# A nanobody against a zinc ribbon domain-containing protein: edits and their predicted effects

Phenylalanine gives this site its character: one loop of the target carries three of them, close in sequence to a single aspartate and a single glycine. Beside this greasy, aromatic stretch lies a helix that mixes oily side chains with acidic ones. A binder here has to satisfy both oil and charge.

The target is a zinc ribbon domain-containing protein from Duganella guangzhouensis, and the sequence shown may be only one domain of it. The binder is a nanobody, a single antibody domain that recognises its target mainly through three loops, CDR1, CDR2 and CDR3. Residues are numbered sequentially along each chain as shown, not by an antibody scheme.

Target sequence: MRKCPSCAEVVKAEAVVCRFCQRELPAIEAPVKTQAQYEEEMLILMDKYSIFFDGFNYFYKKEKFPTFAAALEQAKAA

Starting nanobody: EVQLVESGGGLVQPGGSLRLSCAASDYTGIFSVMGWYRQAPGKGREFVAAIQSNGLTKYADSVKGRFTISRDNSKNTVYLQMNSLRAEDTAVYYCAAANLFSRGKGYWGQGTQVTVSS

All structures and binding outcomes described here are computed, not measured. For the starting nanobody, the model does not settle on a trustworthy placement against the target, so its contacts cannot be described. Each mutant is built on the running best and compared with it.

## 1. Ser53→Asp

The interaction between the target and the Ser53→Asp variant is predicted to suffer, and the starting design remains the running best. Residue 53 lies in CDR2, where the edit replaces a small polar side chain with a negatively charged one. Neither version has a reliable placement, so the contacts do not explain the loss.

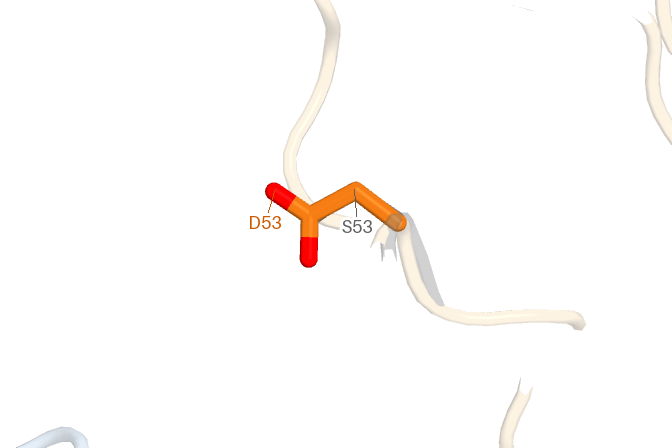
Ser53→Asp, with the old binder laid onto the new pose; the old side chain is gray and the new one orange, target residues would be blue, and none is close enough to be drawn. Throughout, dashed lines are the polar contacts of just the one model drawn; a bond that most other predictions lack is treated as absent in the text.

## 2. Ser53→Phe, Asn99→Trp, Leu100→Met

It is Ser53→Phe, Asn99→Trp and Leu100→Met, made together, whose consequences are reported here: binding is predicted to worsen, and the running best is unchanged. The first edit is in CDR2 and the other two are in CDR3. Together they add two large aromatic side chains and exchange one oily side chain for another. The placement is again unreliable, so nothing shows which edit does the harm.

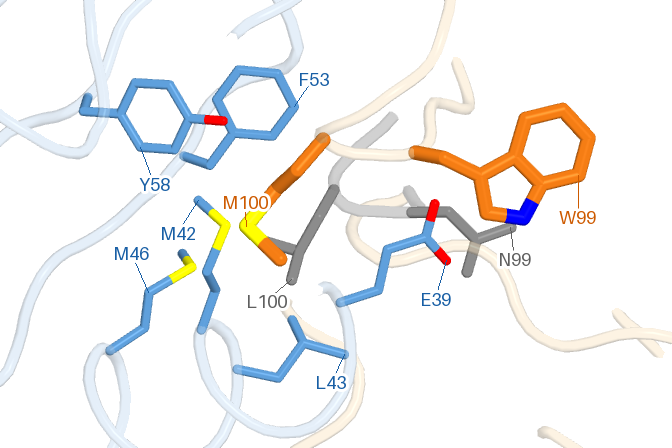
Asn99→Trp and Leu100→Met, near target residues Glu39, Met42, Leu43, Met46, Phe53 and Tyr58.

## 3. Ser32→Asp, Ile51→Val, Leu100→Asp

Regarding the target, the variant with Ser32→Asp in CDR1, Ile51→Val in CDR2 and Leu100→Asp in CDR3 is predicted to be a worse binder than the running best, which stays as it was. Two edits introduce negative charge, while the third only trims an oily side chain. No dependable contacts exist before or after, so the cause stays open.

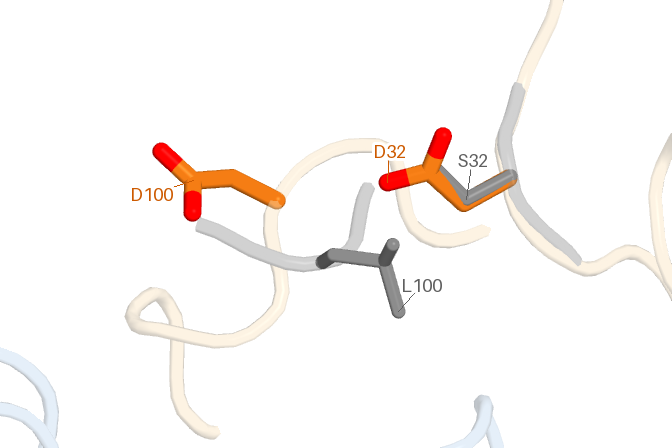
Ser32→Asp and Leu100→Asp, with the old binder laid onto the new pose; no target residue is close enough to be drawn.

## 4. Leu56→Arg, Asn99→Gly

The interaction between the target and the Leu56→Arg, Asn99→Gly variant is predicted to benefit, and this mutant becomes the running best. In CDR2, Arg56 forms a salt bridge with the target's Asp47 and lies against its Phe52. In CDR3, Gly99 makes only slight contact with the target's Glu39 and Phe53. The new charge pairing may contribute, since leucine cannot supply one, but the two edits are not separated here.

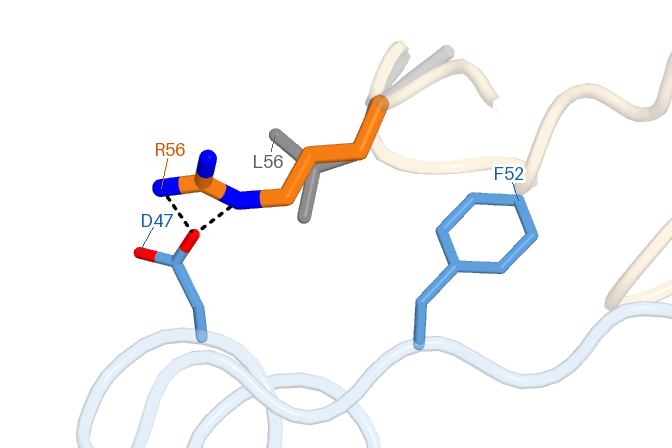
Leu56→Arg, near target residues Asp47 and Phe52.

## 5. Ile51→Met

It is Ile51→Met, in CDR2, whose consequences are reported here: predicted binding holds at about the same level, and the edit is not carried forward. Ile51 only grazes the target's Phe52, and Met51 does the same. Elsewhere, the binder's Asp61 gains a salt bridge with the target's Lys62, without a visible benefit overall. Exchanging one oily side chain for another probably matters little where contact is so light.

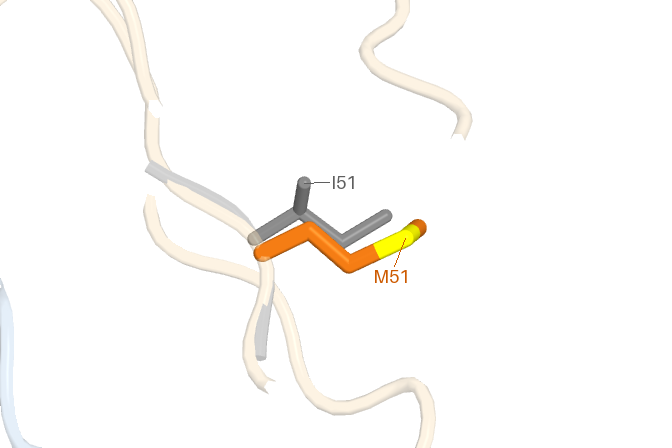
Ile51→Met; no target residue is close enough to be drawn.

## 6. Gly106→Lys

Regarding the target, the Gly106→Lys variant is predicted to be a far better binder than the running best, and it takes over that role. Gly106, in CDR3, has no lasting contact with the target. The side chain of Lys106 hydrogen-bonds to the backbone of the target's Gly55 and rests against Phe56.

Other contacts shift too. The binder's Ser102 now lies against the target's Phe53 and Tyr58 and makes a backbone hydrogen bond to Tyr58, while the binder's Phe101 leaves Tyr38. The gain plausibly begins with the long, polar-tipped side chain that glycine lacks.

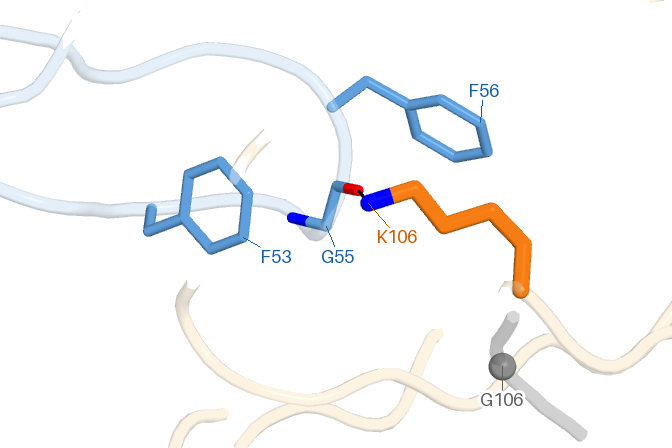
Gly106→Lys, near target residues Phe53, Gly55 and Phe56.

## 7. Gly99→Tyr, Ser102→Asn

The interaction between the target and the Gly99→Tyr, Ser102→Asn variant is predicted to suffer, so the running best stands. Both edits are in CDR3. Tyr99 lies against the target's Glu39, where Gly99 made only light contact.

Ser102 had been well engaged: it touched Phe53 and Tyr58, its backbone hydrogen-bonded to Tyr58, and its side chain hydrogen-bonded to the backbone of Pro66. Asn102 keeps none of this. New contacts from the binder's Leu100 to Tyr58 and from its Phe101 to Tyr38 do not make up the difference. The larger asparagine may fit less well than serine, though Tyr99 could share the blame.

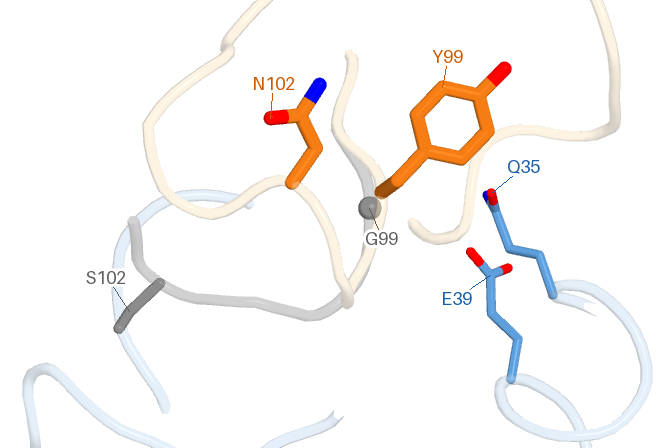
Gly99→Tyr and Ser102→Asn, with the old binder laid onto the new pose, near target residues Gln35 and Glu39.

## 8. Arg56→Tyr, Thr57→Pro, Leu100→Gly

It is Arg56→Tyr, Thr57→Pro and Leu100→Gly, made together, whose consequences are reported here: binding is predicted to worsen greatly, and the running best is kept. The first two edits are in CDR2 and the third is in CDR3.

Before them, Arg56 pairs with the target's Asp47 and covers Phe52, while Thr57 only brushes Phe52. Leu100 nestles among Glu39, Met42, Leu43, Met46 and Phe53, with backbone hydrogen bonds to Glu39 and Tyr58. Afterwards the model finds no reliable placement. Losing both a charge and a large oily side chain could account for this, but the shares cannot be divided.

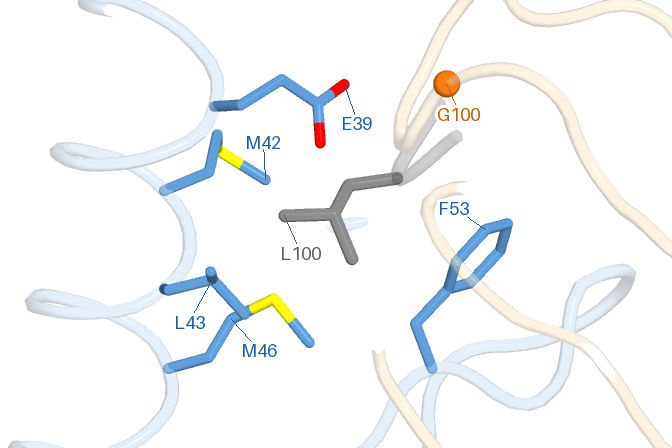
Leu100→Gly, near target residues Glu39, Met42, Leu43, Met46 and Phe53.

## 9. Arg56→Leu

Regarding the target, the Arg56→Leu variant is predicted to be a worse binder than the running best, which is retained. This edit tests the CDR2 position alone. Leu56 still lies against the target's Phe52 but loses the salt bridge with Asp47. Since the oily contact survives, the missing positive charge is the likeliest reason for the decline.

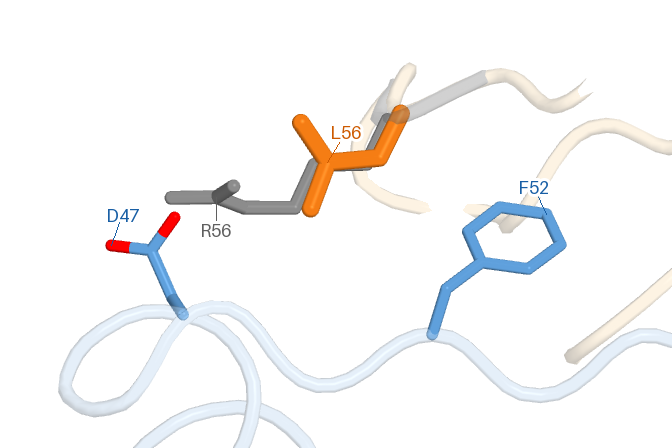
Arg56→Leu, near target residues Asp47 and Phe52.

## 10. Arg56→Lys, Thr57→Phe

The interaction between the target and the Arg56→Lys, Thr57→Phe variant is predicted to be essentially unaffected, and the running best does not change. Lys56 preserves both the salt bridge with the target's Asp47 and the contact with Phe52. Its neighbour in CDR2, Phe57, touches Phe52 as lightly as Thr57 did, despite its larger ring. Positive charge at position 56 seems to matter more than which residue carries it.

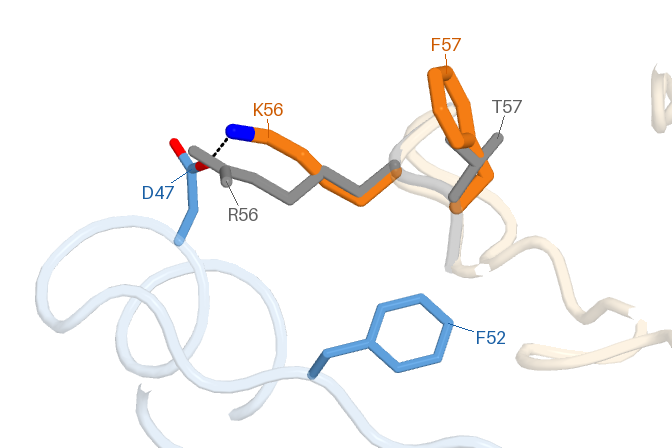
Arg56→Lys and Thr57→Phe, near target residues Asp47 and Phe52.

## 11. Val33→Tyr, Phe101→Gln, Lys106→Tyr

It is Val33→Tyr in CDR1, with Phe101→Gln and Lys106→Tyr in CDR3, whose consequences are reported here: predicted binding worsens greatly, and the edits are dropped. In the running best, Val33 lies against the target's Phe53 and Asp54. Phe101 covers Val10, Gln35, Glu39 and Met42, and Lys106 holds the Gly55 backbone and touches Phe56. None of these contacts can be placed reliably afterwards. Replacing oily Phe101 with polar glutamine may be costly, but three edits at once hide the main cause.

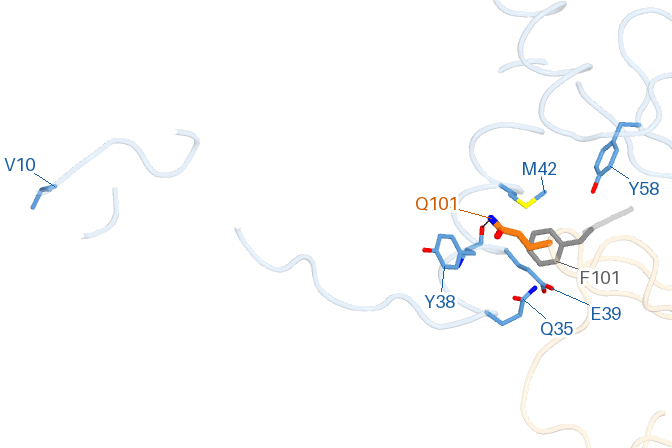
Phe101→Gln, near target residues Val10, Gln35, Tyr38, Glu39, Met42 and Tyr58.

## 12. Ile30→Thr

Regarding the target, the Ile30→Thr variant is predicted to be about as good a binder as the running best, which keeps its place. Residue 30 is in CDR1 and has no lasting contact with the target in either form. An oily side chain gives way to a more polar one, apparently at no cost, as might be expected away from the contact surface.

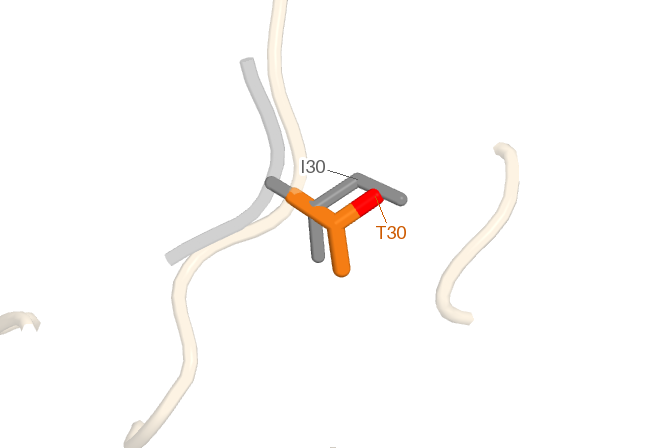
Ile30→Thr; no target residue is close enough to be drawn.

## 13. Gly99→Asn, Leu100→Pro

The interaction between the target and the Gly99→Asn, Leu100→Pro variant is predicted to suffer badly, and the running best remains. Both edits are in CDR3. Gly99 contributes little direct contact, whereas Leu100 fills the oily patch around the target's Met42, Leu43, Met46 and Phe53 and makes backbone hydrogen bonds to Glu39 and Tyr58. The reliable placement is lost. Proline lacks the backbone hydrogen that most residues can offer, which may hurt here, although Asn99 cannot be excluded as a cause.

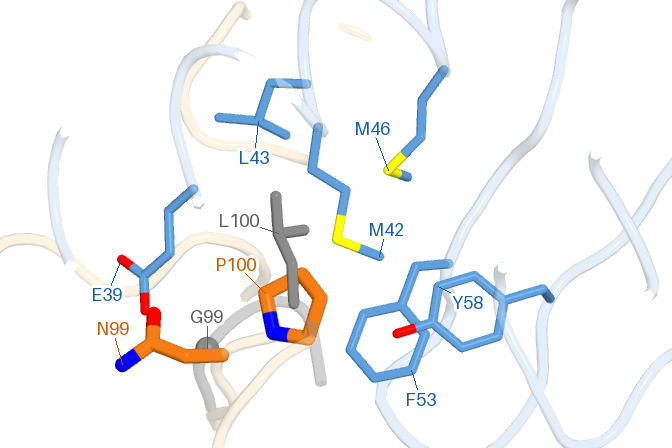
Gly99→Asn and Leu100→Pro, near target residues Glu39, Met42, Leu43, Met46, Phe53 and Tyr58.

## 14. Ala50→Asn, Phe101→Arg

It is Ala50→Asn in CDR2 and Phe101→Arg in CDR3 whose consequences are reported here: binding is predicted to worsen greatly, and neither edit is kept. Ala50 sits against the target's Phe52 and Asp54, and Phe101 against Val10, Gln35, Glu39 and Met42. With both changed, no dependable placement remains. Both edits put polar side chains where less polar ones had made contact, a plausible but unseparated cause.

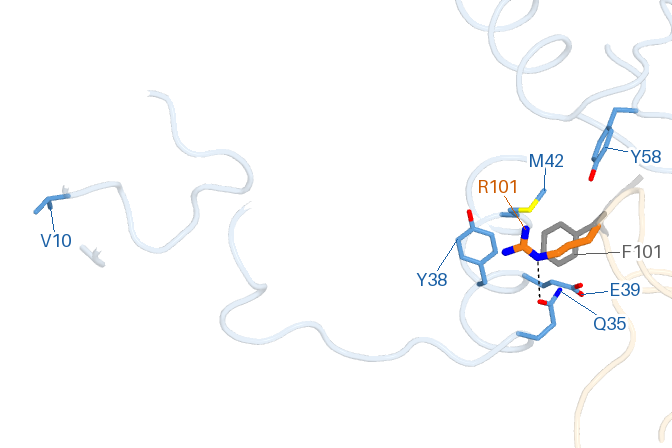
Phe101→Arg, near target residues Val10, Gln35, Tyr38, Glu39, Met42 and Tyr58.

## 15. Lys105→Glu

Regarding the target, the Lys105→Glu variant is predicted to be about as good a binder as the running best, which is left unaltered. This CDR3 edit reverses a charge, yet neither Lys105 nor Glu105 keeps a lasting contact with the target. The lack of contact probably explains the tolerance.

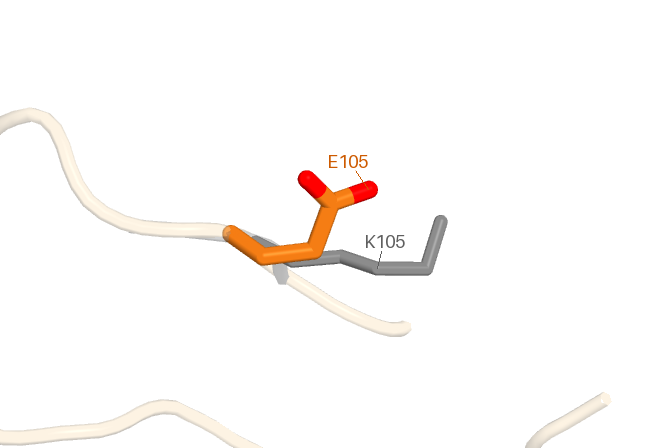
Lys105→Glu; no target residue is close enough to be drawn.

## 16. Val33→Met, Lys58→Tyr

The interaction between the target and the Val33→Met, Lys58→Tyr variant is predicted to suffer severely, so the running best persists. In CDR1, Val33 rests against the target's Phe53 and Asp54, while Met33 has only slight contact with Phe53, Asp54 and Gly55. In CDR2, Lys58 touches Phe52 and Phe59, but Tyr58 keeps only Phe52.

Nearby, the binder's Ala50 loses Asp54 and its Arg56 loses Phe52. Its Phe47 gains both of those target residues, and its Gln52 gains Leu43. The larger side chains may disturb a close fit, though the contacts alone hardly explain so large a drop.

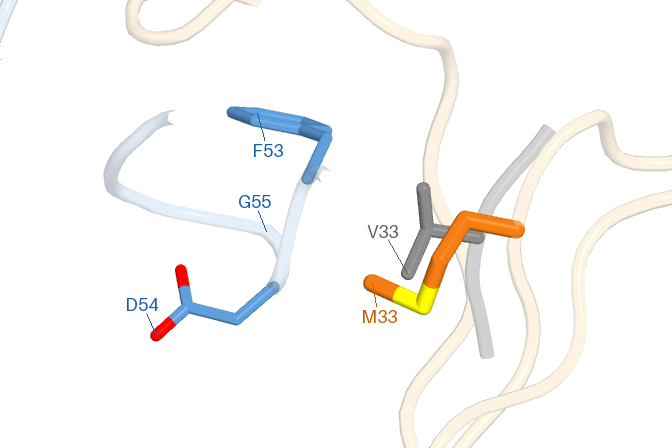
Val33→Met, near target residues Phe53, Asp54 and Gly55.

## 17. Thr57→Ser

It is Thr57→Ser, in CDR2, whose consequences are reported here: predicted binding holds at about the same level, and the running best goes forward without the edit. Thr57 and Ser57 both make only glancing contact with the target's Phe52. Two small, polar side chains in so light a role are probably interchangeable.

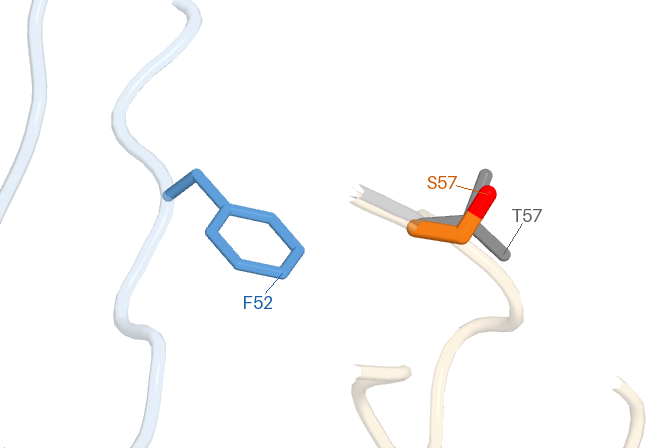
Thr57→Ser, near target residue Phe52.

## 18. Ile30→Thr, Phe31→Pro, Arg103→Tyr

Regarding the target, the Ile30→Thr, Phe31→Pro, Arg103→Tyr variant is predicted to be a better binder than the running best, and it replaces it. The two CDR1 positions, 30 and 31, have no lasting contact with the target before or after. In CDR3, Arg103 lies against the target's Phe20. Tyr103 keeps that contact, adds Arg19, and its side chain hydrogen-bonds to the backbone of Val10.

Ile30→Thr alone made no clear difference earlier, so the gain more likely involves the other edits. The added contacts point to Tyr103, but Phe31→Pro is never tested separately.

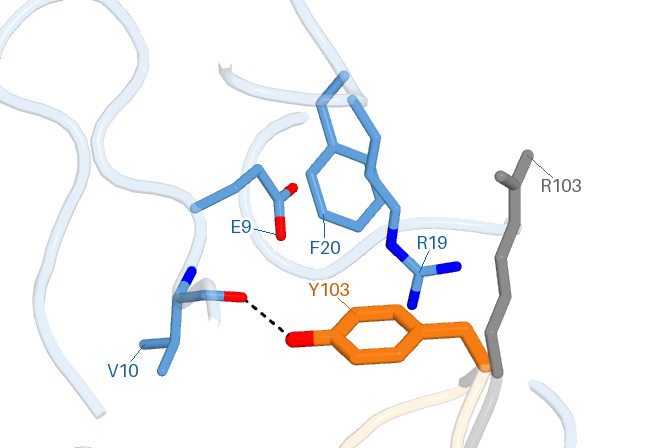
Arg103→Tyr, near target residues Glu9, Val10, Arg19 and Phe20.

## The final design

This last mutant is the overall best, and it is predicted to bind far better than the starting nanobody. It carries Ile30→Thr, Phe31→Pro, Leu56→Arg, Asn99→Gly, Arg103→Tyr and Gly106→Lys. Confidence in its modelled interface is moderate.

Final nanobody: EVQLVESGGGLVQPGGSLRLSCAASDYTGTPSVMGWYRQAPGKGREFVAAIQSNGRTKYADSVKGRFTISRDNSKNTVYLQMNSLRAEDTAVYYCAAAGLFSYGKKYWGQGTQVTVSS

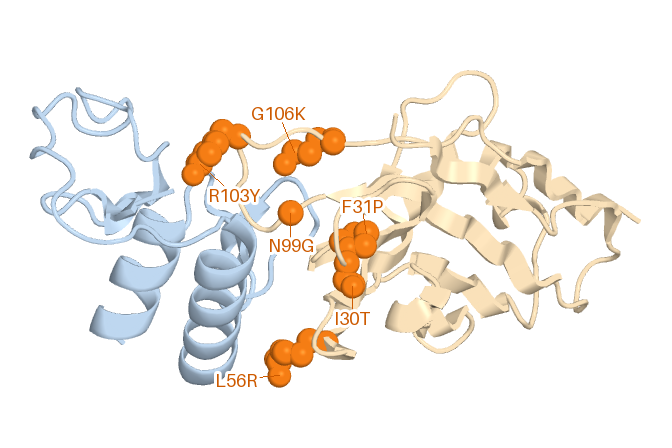
The whole final complex, with the target in pale blue, the binder in pale orange, and the side chains that differ from the start as orange spheres.

## What this target wants from a binder

The predictions favor a binder that covers the target's oily surface and adds a few well-placed polar contacts. CDR3 carries much of the interface. Leu100 sits among Met42, Leu43, Met46 and Phe53, and Phe101 reaches Val10 and Met42. Large oily side chains look suitable at both positions: every replacement tried there belongs to a losing mutant, though always alongside other edits.

At position 56 the evidence is clearer. A positive charge, from arginine or lysine, suits Asp47, and leucine alone is predicted to be worse. At position 106, lysine is strongly favored over glycine; tyrosine appears only in a failed combination. Tyrosine at 103 looks promising, with the doubt that it arrived with two other edits.

Small residues seem to suit the close-packed positions: valine at 33, alanine at 50 and serine at 102. Lysine at 58 also appears worth keeping. The evidence against changing these four comes only from combined edits. Glycine at 99 belongs to the first improvement, while bulkier choices there appear only in losing combinations.

Positions 30 and 105 tolerate change because they have no lasting contact, and 51 and 57 accept modest substitutions where contact is slight. The predictions advise against aspartate at 53, for reasons the contacts do not reveal. Above all, they favor keeping the oily core of CDR3 intact and placing positive charge where the target's acidic and backbone groups can meet it.